# Designing a minibinder against DNA-deoxyinosine glycosylase

The target is a bacterial DNA-deoxyinosine glycosylase.

Target sequence: MIETPDFNLSFEPLIFQNTEILILGSLPGRKSIELNQYYGHSRNRIWSILSYLKEKETPINYNDKKVFLNSLKIGLWDVAKSAIRKGSLDSNIKDERPNNIDLLTKTNPSIRIIGFNGKKSEQMFHKFFKLNPNIKYVSLPSSSPANMAINFENICKKWSQLFL

Starting binder sequence: NEEEIEKIKQDFVKYIKNNSDYSEEEAFERIRNKDEEAVQLLFDLKDKLDPEEQQYFIAFVRKEFGEEIAKLMVD

Co-folded model of the target and the binder:
């Protein structure tokens, strides 16, 4: 059984030329860290949600996932640069230090929509950052497979706000 | 089979104690109510298990929490 260290670092932002939509998590999950891939857990619904909404084939390998995101003008990051987290629970996140999201949006002015993937991402964002009047902020139900509160049809309806 | 299922249950109880502030009773109740963080504890343990242990874990989840939650554990 592999033990996960309590100290966690987030990834570099996955951003492209002319990215318009930034999706923020709180901190990478255990499987994502293990694979060094955004949303690496095989049951994470983000890929199927986006594929369904944009009527595209669901990408399988990580390089195809990056090409897919680029084609949708979607970038990925997490609000926390670093934090202490026992296990994988968002409620266990402590001592978070934020990524410099203000700098990212300043240097990538095509970003006009920020989607919060889950409540913890949104709560953490408001702890460290003020809202930018030029950006539309969208609360999204978590794409985590553990989020049983919302079925696929309804999570897709909520996530469609990214493309309005 | 039952002996292995009971062993995996105890592994899960130990995992809850070491990776959350929940008691066993609170964690189990929250899982039955489909609380996202409590259900995440199931995924965390499942992902640490080898394929044979996962079979026993899925059987445990089905017995304790029902088919809907157990289906989430099947790849």
């Amino acid at each position: 059984m592999i033990e996960t260290p309590d100290f966690n670092l987030s990834f570099e932002p996955l951003i492209f030329q002319n990215t318009e939509i930034l999706i923020l998590g709180s901190l990478p999950g255990r499987k994502s860290i293990e694979l060094n891939q955004y949303y690496g857990h095989s049951r994470n619904r983000i890929w199927s949600i986006l594929s369904y909404l944009k009527e595209k084939e669901t990408p399988i390998n990580y390089n195809d996932k990056k090409v897919f995101l680029n084609s949708l003008k979607i970038g990925l990051w997490d609000v926390a640069k670093s934090a202490i987290r026992k296990g994988s629970l968002d409620s266990n996140i402590k001592d978070e230090r934020p990524n410099n999201i203000d700098l990212l949006t300043k240097t990538n002015p095509s970003i006009r929509i920020i989607g919060f993937n889950g409540k913890k991402s949104e709560q953490m964002f408001h702890k460290f950052f003020k809202l930018n009047p030029n950006i539309k902020y969208v609360s999204l139900p978590s794409s985590s497979p553990a989020n049983m509160a919302i079925n696929f049809e309804n999570i897709c309806k909520k996530w469609s706000q990214l493309f309005l | 089979n039952e002996e292995e299922i009971e062993k995996i249950k105890q592994d899960f109880v130990k995992y809850i104690k070491n990776n959350s502030d929940y008691s066993e009773e609170e964690a189990f109740e929250r899982i039955r109510n489909k609380d996202e963080e409590a259900v995440q504890l199931l995924f965390d343990l499942k992902d640490k298990l080898d394929p044979e242990e996962q079979q026993y874990f899925i059987a445990f989840v089905r017995k304790e929490f029902g088919e809907e939650i157990a289906k989430l554990m099947v790849d």

Every structure and outcome here is a computer's prediction of the interface, and none was measured in a laboratory.

## Around the target's K86 to S91

What happens when E37A puts alanine into the binder's helix 3? The variant comes out behind the starting design in the prediction. The glutamate packs against the target's L89 and S91 and hydrogen-bonds to S91 and to the backbone at D90 and S91. With alanine, the binder has no reliable modelled position. A methyl group cannot accept hydrogen bonds, so the mutation probably removes an anchor.

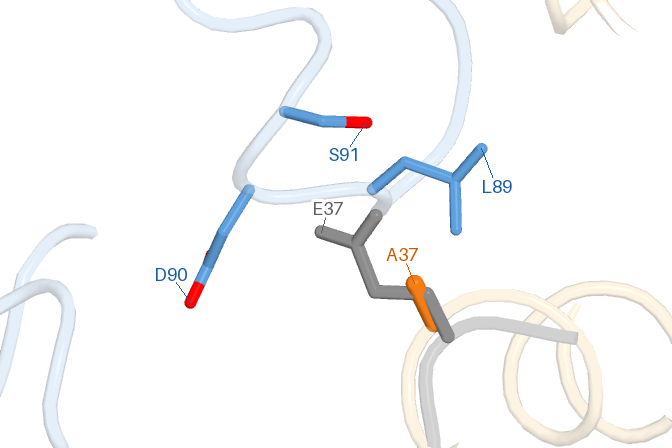
E37A is shown beside the target's L89, D90 and S91, with the old side chain in gray, the new one in orange and target residues in blue. In every panel, a dashed line is a polar contact in that particular model; only those that persist from model to model count as bonds in the text.

How does N18E, in the binder's helix 1, compare? Predicted binding is about the same. N18 makes a backbone hydrogen bond with the target's K86, whereas the glutamate only grazes that lysine, and the binder's N19 now rests against the target's G87. Opposite charges placed near each other do not guarantee a salt bridge. The starting design remains the running best.

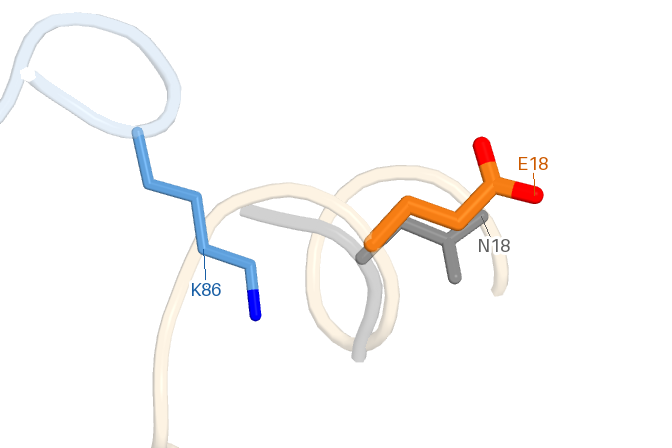
A close-up shows N18E with the target's K86.

## The target's N-terminus and R30

What does K48W do, farther along helix 3? Predicted affinity decreases. The lysine lies against the target's M1 and R30, close to the arginine's like charge. Tryptophan removes that charge and packs against the target's I2, T4 and R30. This looks like a reasonable exchange, and the contacts do not explain the loss.

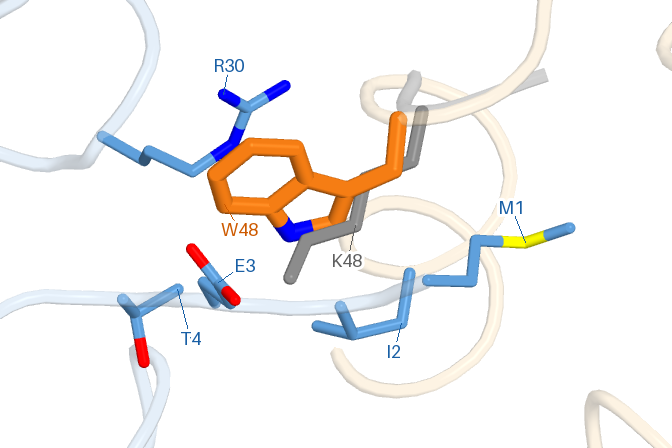
K48W appears with the target's M1, I2, E3, T4 and R30.

And what of K48Y, with a smaller aromatic ring? Predicted binding is weaker than for the running best. The lysine's contacts with the target's M1 and R30 give way to an uncertain binding mode. Neither aromatic residue turns the removal of a like charge into a gain, so K48 stays.

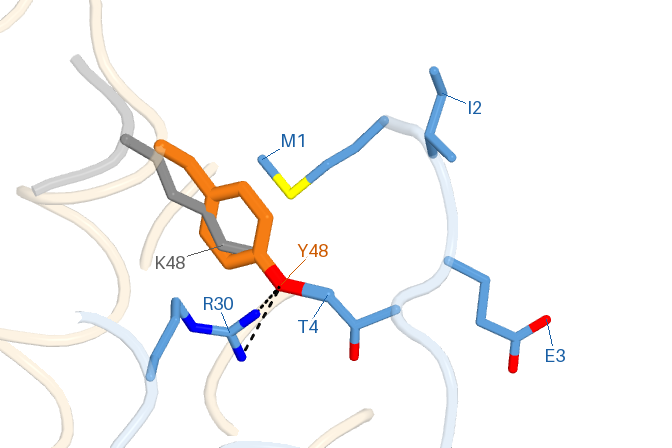
K48Y is drawn alongside the target's M1, I2, E3, T4 and R30.

## Helix 3 between the target's loops

How does the binder fare with E37S/F43L? It comes out behind in the prediction, with no dependable placement on the target. Serine is much shorter than E37 and may not reach the target's D90 and S91. Leucine replaces a ring that packs against the target's H41, P145 and A146. Losing E37 could be enough, given the alanine result, but the two effects cannot be separated.

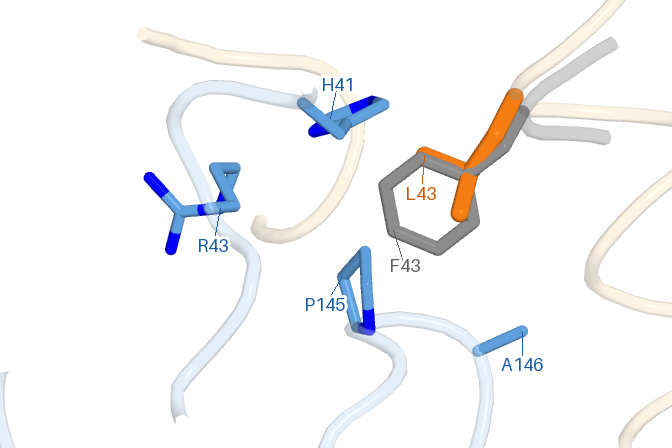
The F43L mutation is shown with the target's H41, R43, P145 and A146.

What follows from changing neighboring glutamates with E36D/E37L? Predicted affinity decreases sharply, and the binder's position becomes uncertain. E36 hydrogen-bonds to the target's S142 and lies against A146 and N147; aspartate keeps its charge but shortens its reach. Leucine at binder position 37 cannot replace the side-chain hydrogen bonds to the target's D90 and S91. Disturbing both sets of contacts at once may account for the size of the drop.

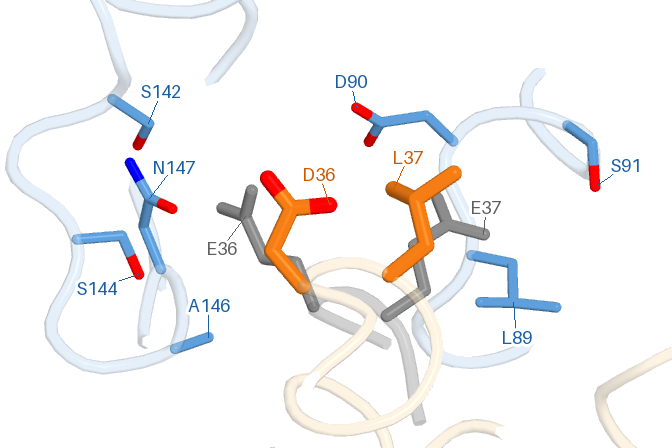
E36D/E37L is pictured with the target's L89, D90, S91, S142, S144, A146 and N147.

## Helix 5 and the target's R43

What does M73F bring to the binder's helix 5? It comes out ahead in the prediction. The methionine has no consistent contact with the target, while F73 makes a backbone hydrogen bond with the target's R43. Elsewhere, the binder's S20 gains a backbone hydrogen bond with the target's K86, N19 loses its bond with the target's N92, and E68 leaves the target's M148. The ring itself does not make the new bond at R43, so it may help by changing how the helix sits. M73F joins the running best.

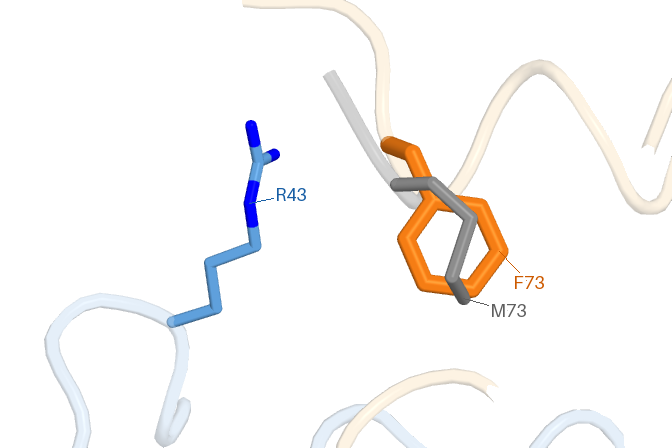
M73F is shown next to the target's R43.

## Side chains facing the target's S88 to S91 and M148

What is the effect of Q40G/I69K, which spans helices 3 and 5? Predicted binding is much weaker, and no trustworthy arrangement of the complex emerges. In the running best, Q40 packs against the target's L89 and I69 against its M148. Glycine removes a side chain and tends to destabilize helices, while lysine brings a charge to a nonpolar contact. Either could be responsible.

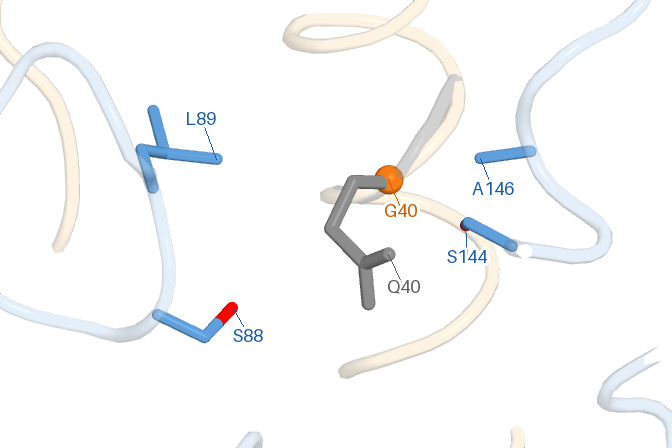
Q40G is shown with the target's S88, L89, S144 and A146, with the variant overlaid on the earlier design's pose.

How does E37D, which shortens the side chain but keeps its acid group, turn out? Predicted affinity is essentially unchanged. Aspartate still packs against the target's L89 and hydrogen-bonds to S91 and its backbone, although the bond to the D90 backbone and the packing on S91 are gone. Set beside alanine, serine and leucine, this suggests that a carboxylate able to reach S91 matters more than its exact length. The running best keeps E37.

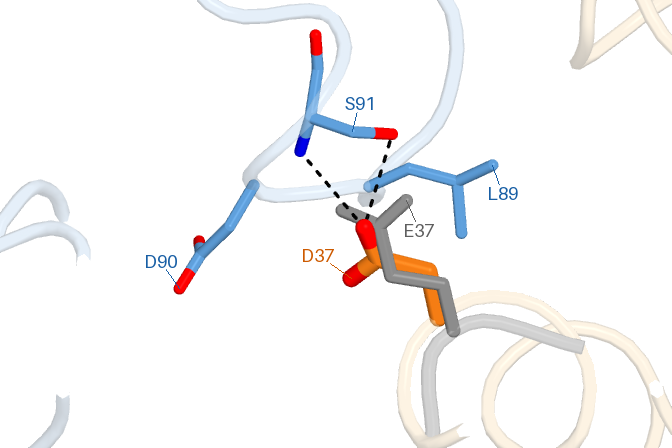
E37D appears with the target's L89, D90 and S91.

What happens when V39W enlarges a nonpolar side chain on helix 3? The variant falls behind in the prediction. Tryptophan touches the same target residues as valine, A146 and M148, but contacts shift elsewhere. The binder's N18 and N19 recover their backbone hydrogen bonds and Q40 meets the target's S88. Meanwhile, the binder's S20 loses the target's K86, and E37 loses its bond to the D90 backbone and its packing on S91. The bulky ring may nudge the binder out of its better fit.

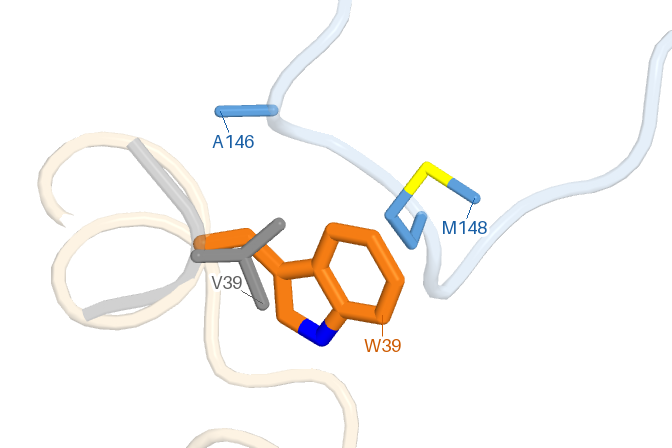
V39W is drawn with the target's A146 and M148.

What about D44S, an exchange of polar residues on the same helix? Predicted affinity drops steeply. The aspartate hydrogen-bonds to the target's S88, which the serine hardly reaches. Serine can form hydrogen bonds too, but it is shorter and uncharged, so this spot appears to need the reach or acceptor strength of a carboxylate.

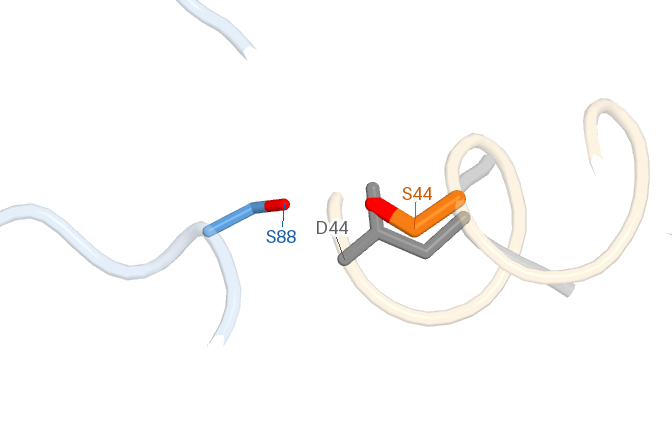
A close-up shows D44S with the target's S88.

## Helix 3 along the target's S142 to A146 and L89

Where does E36D/F43Y leave the design? It lands far behind the running best in the prediction, without a well-defined binding position. Aspartate may fall short of the target's S142, and tyrosine adds a hydroxyl to a ring packed against the target's H41, P145 and A146. Both trials containing E36D fare very poorly, which casts suspicion on it, but each includes another mutation.

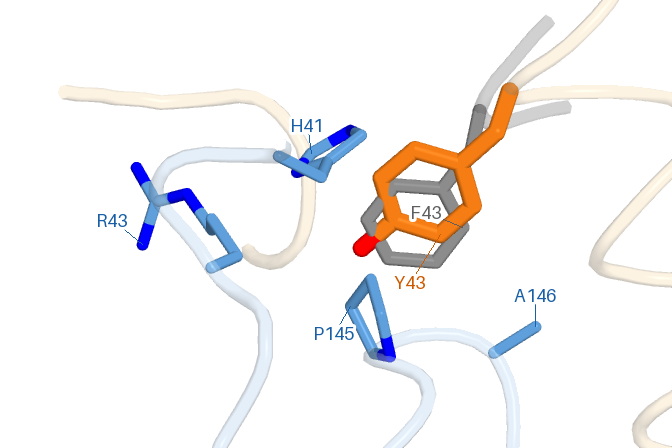
F43Y is pictured with the target's H41, R43, P145 and A146.

What does Q40N do, keeping the amide on a shorter side chain? Predicted binding is far weaker. Glutamine packs against the target's L89, whereas asparagine gives up that contact and hydrogen-bonds to the target's S88. A new hydrogen bond is not automatically a gain. Together with the glycine variant, this suggests that binder position 40 needs enough length to cover L89.

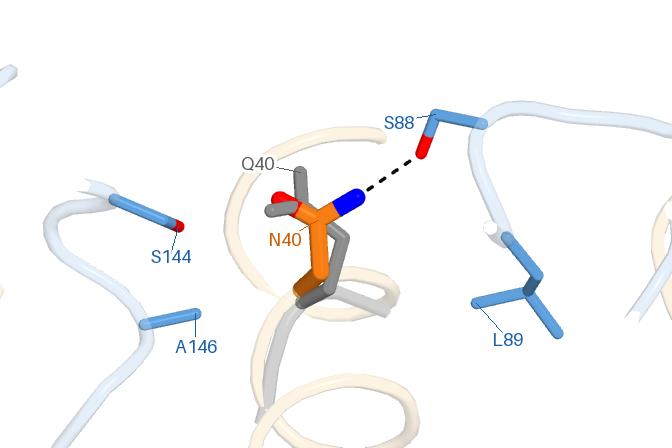
Q40N is shown with the target's S88, L89, S144 and A146.

How does E36I/F73Y compare? Predicted affinity decreases greatly, and the complex cannot be modelled with confidence. Isoleucine has no polar group to replace E36's hydrogen bond to the target's S142. Tyrosine adds a hydroxyl at binder position 73, which makes a backbone hydrogen bond with the target's R43 in the running best. The result fits a need for glutamate at position 36, though a cost from the tyrosine cannot be excluded.

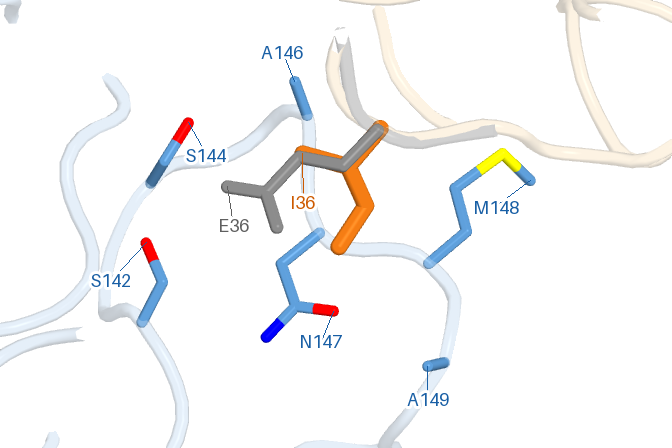
E36I appears with the target's S142, S144, A146, N147, M148 and A149, with the variant superimposed on the earlier design's pose.

## Around the target's H41, R43 and M148

What happens when L72G removes a side chain from helix 5? Predicted affinity increases. Leucine packs against the target's M148 and makes a backbone hydrogen bond with its R43; glycine keeps only the bond. The binder's F43 and F73 now meet M148, while I69 leaves it and S20 loses its bond with the target's K86. Removing the leucine probably makes room for the rings to settle against the methionine. L72G is carried forward with M73F.

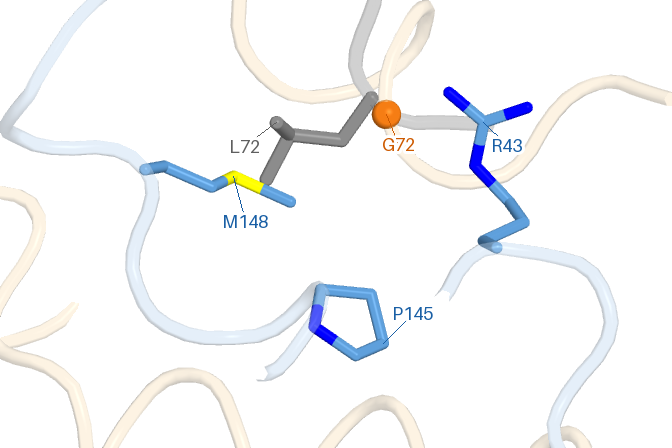
L72G is drawn with the target's R43, P145 and M148.

How does the design respond to Y15L/F43V, in helices 1 and 3? Predicted binding is stronger. Y15 only brushes the target's G87, and leucine has no consistent target contact. Valine at binder position 43 keeps the packing on the target's H41, P145 and A146 but no longer reaches M148.

The binder's E37 now also packs against the target's D90, and D47 against its H41. On the other hand, the binder's K46 nears the like-charged target R43, K34 leaves the target's M148, and V74 loses its backbone bond with R43. A smaller residue may let helix 3 sit closer, but neither mutation can be credited alone. Both enter the running best.

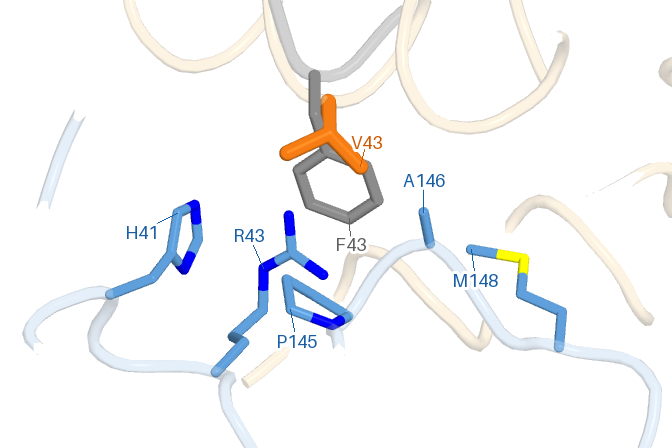
F43V is shown with the target's H41, R43, P145, A146 and M148.

## Binder position 48 and the target's R30

What comes of V43F/K48L, which restores the ring and replaces the lysine? The variant comes out behind in the prediction. Phenylalanine reaches the target's M148 again, the binder's K34 and V74 recover their contacts, and its K46 no longer crowds the target's R43. However, the binder's Q40 loses its packing on the target's A146, and D47 loses its hydrogen bond to the target's H41. K48 has no stable target contact by now, and leucine only skims the target's R30. The lost contacts fit a preference for valine, but K48L may contribute too.

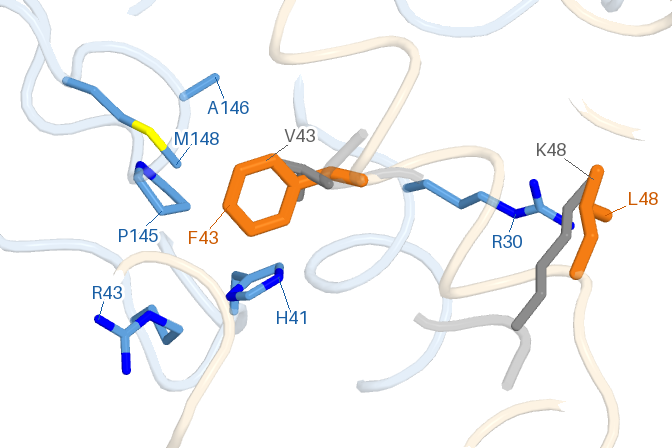
V43F/K48L is pictured with the target's R30, H41, R43, P145, A146 and M148.

And what does D11L/K48L do, with leucines in helices 1 and 3? Predicted affinity decreases. Neither position has a consistent target contact before or after, so the contacts offer no explanation. Trading charged residues for nonpolar ones might affect the binder's own structure. Neither mutation is kept.

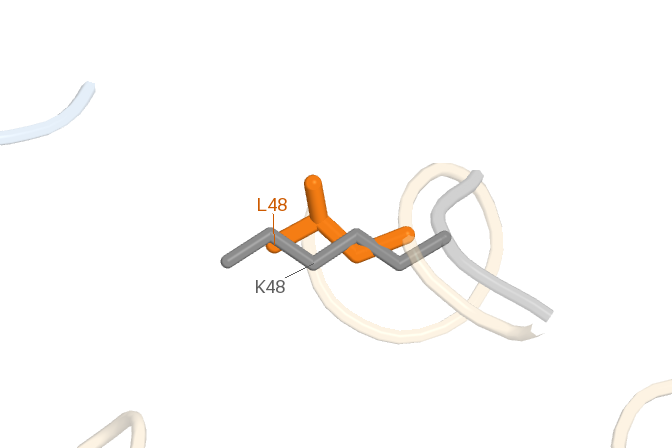
K48L is shown with no target residue near enough to be drawn.

## What the target wants from a binder

The best design overall carries Y15L/F43V/L72G/M73F. It comes out far ahead of the starting design in the prediction, and its interface is modelled with confidence.

Final binder sequence: NEEEIEKIKQDFVKLIKNNSDYSEEEAFERIRNKDEEAVQLLVDLKDKLDPEEQQYFIAFVRKEFGEEIAKGFVD

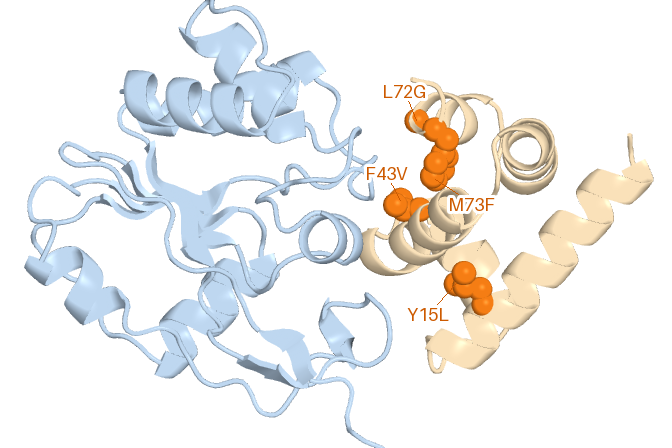
The whole final complex is shown with the target in pale blue, the binder in pale orange and the side chains that differ from the start as orange spheres.

The predictions favor a binder whose helix 3 carries the interface with polar side chains of suitable reach. They favor glutamate or aspartate at position 37 for the target's S91, aspartate at 44 for its S88, and glutamine at 40 to lie against its L89. Glutamate at 36, bonded to the target's S142, also seems important, although it is only ever changed alongside another residue. The binder's L41 on the target's L89 and its D47 on the target's H41 add contacts that no trial tests directly.

Against the target's P145, A146 and M148, the predictions favor compact nonpolar residues: valine at binder position 39 and, in combination with L15, valine at 43. In helix 5 they favor glycine at 72, which keeps a backbone hydrogen bond with the target's R43, beside phenylalanine at 73, which packs against R43 and M148 in the final model.

They argue against shortening the binder's Q40 or D44, removing the carboxylate at 37, or putting tryptophan at 39. They also favor leaving K48 in place, since every variant with an aromatic or aliphatic residue there comes out behind, even though the lysine has no steady target contact in the final design.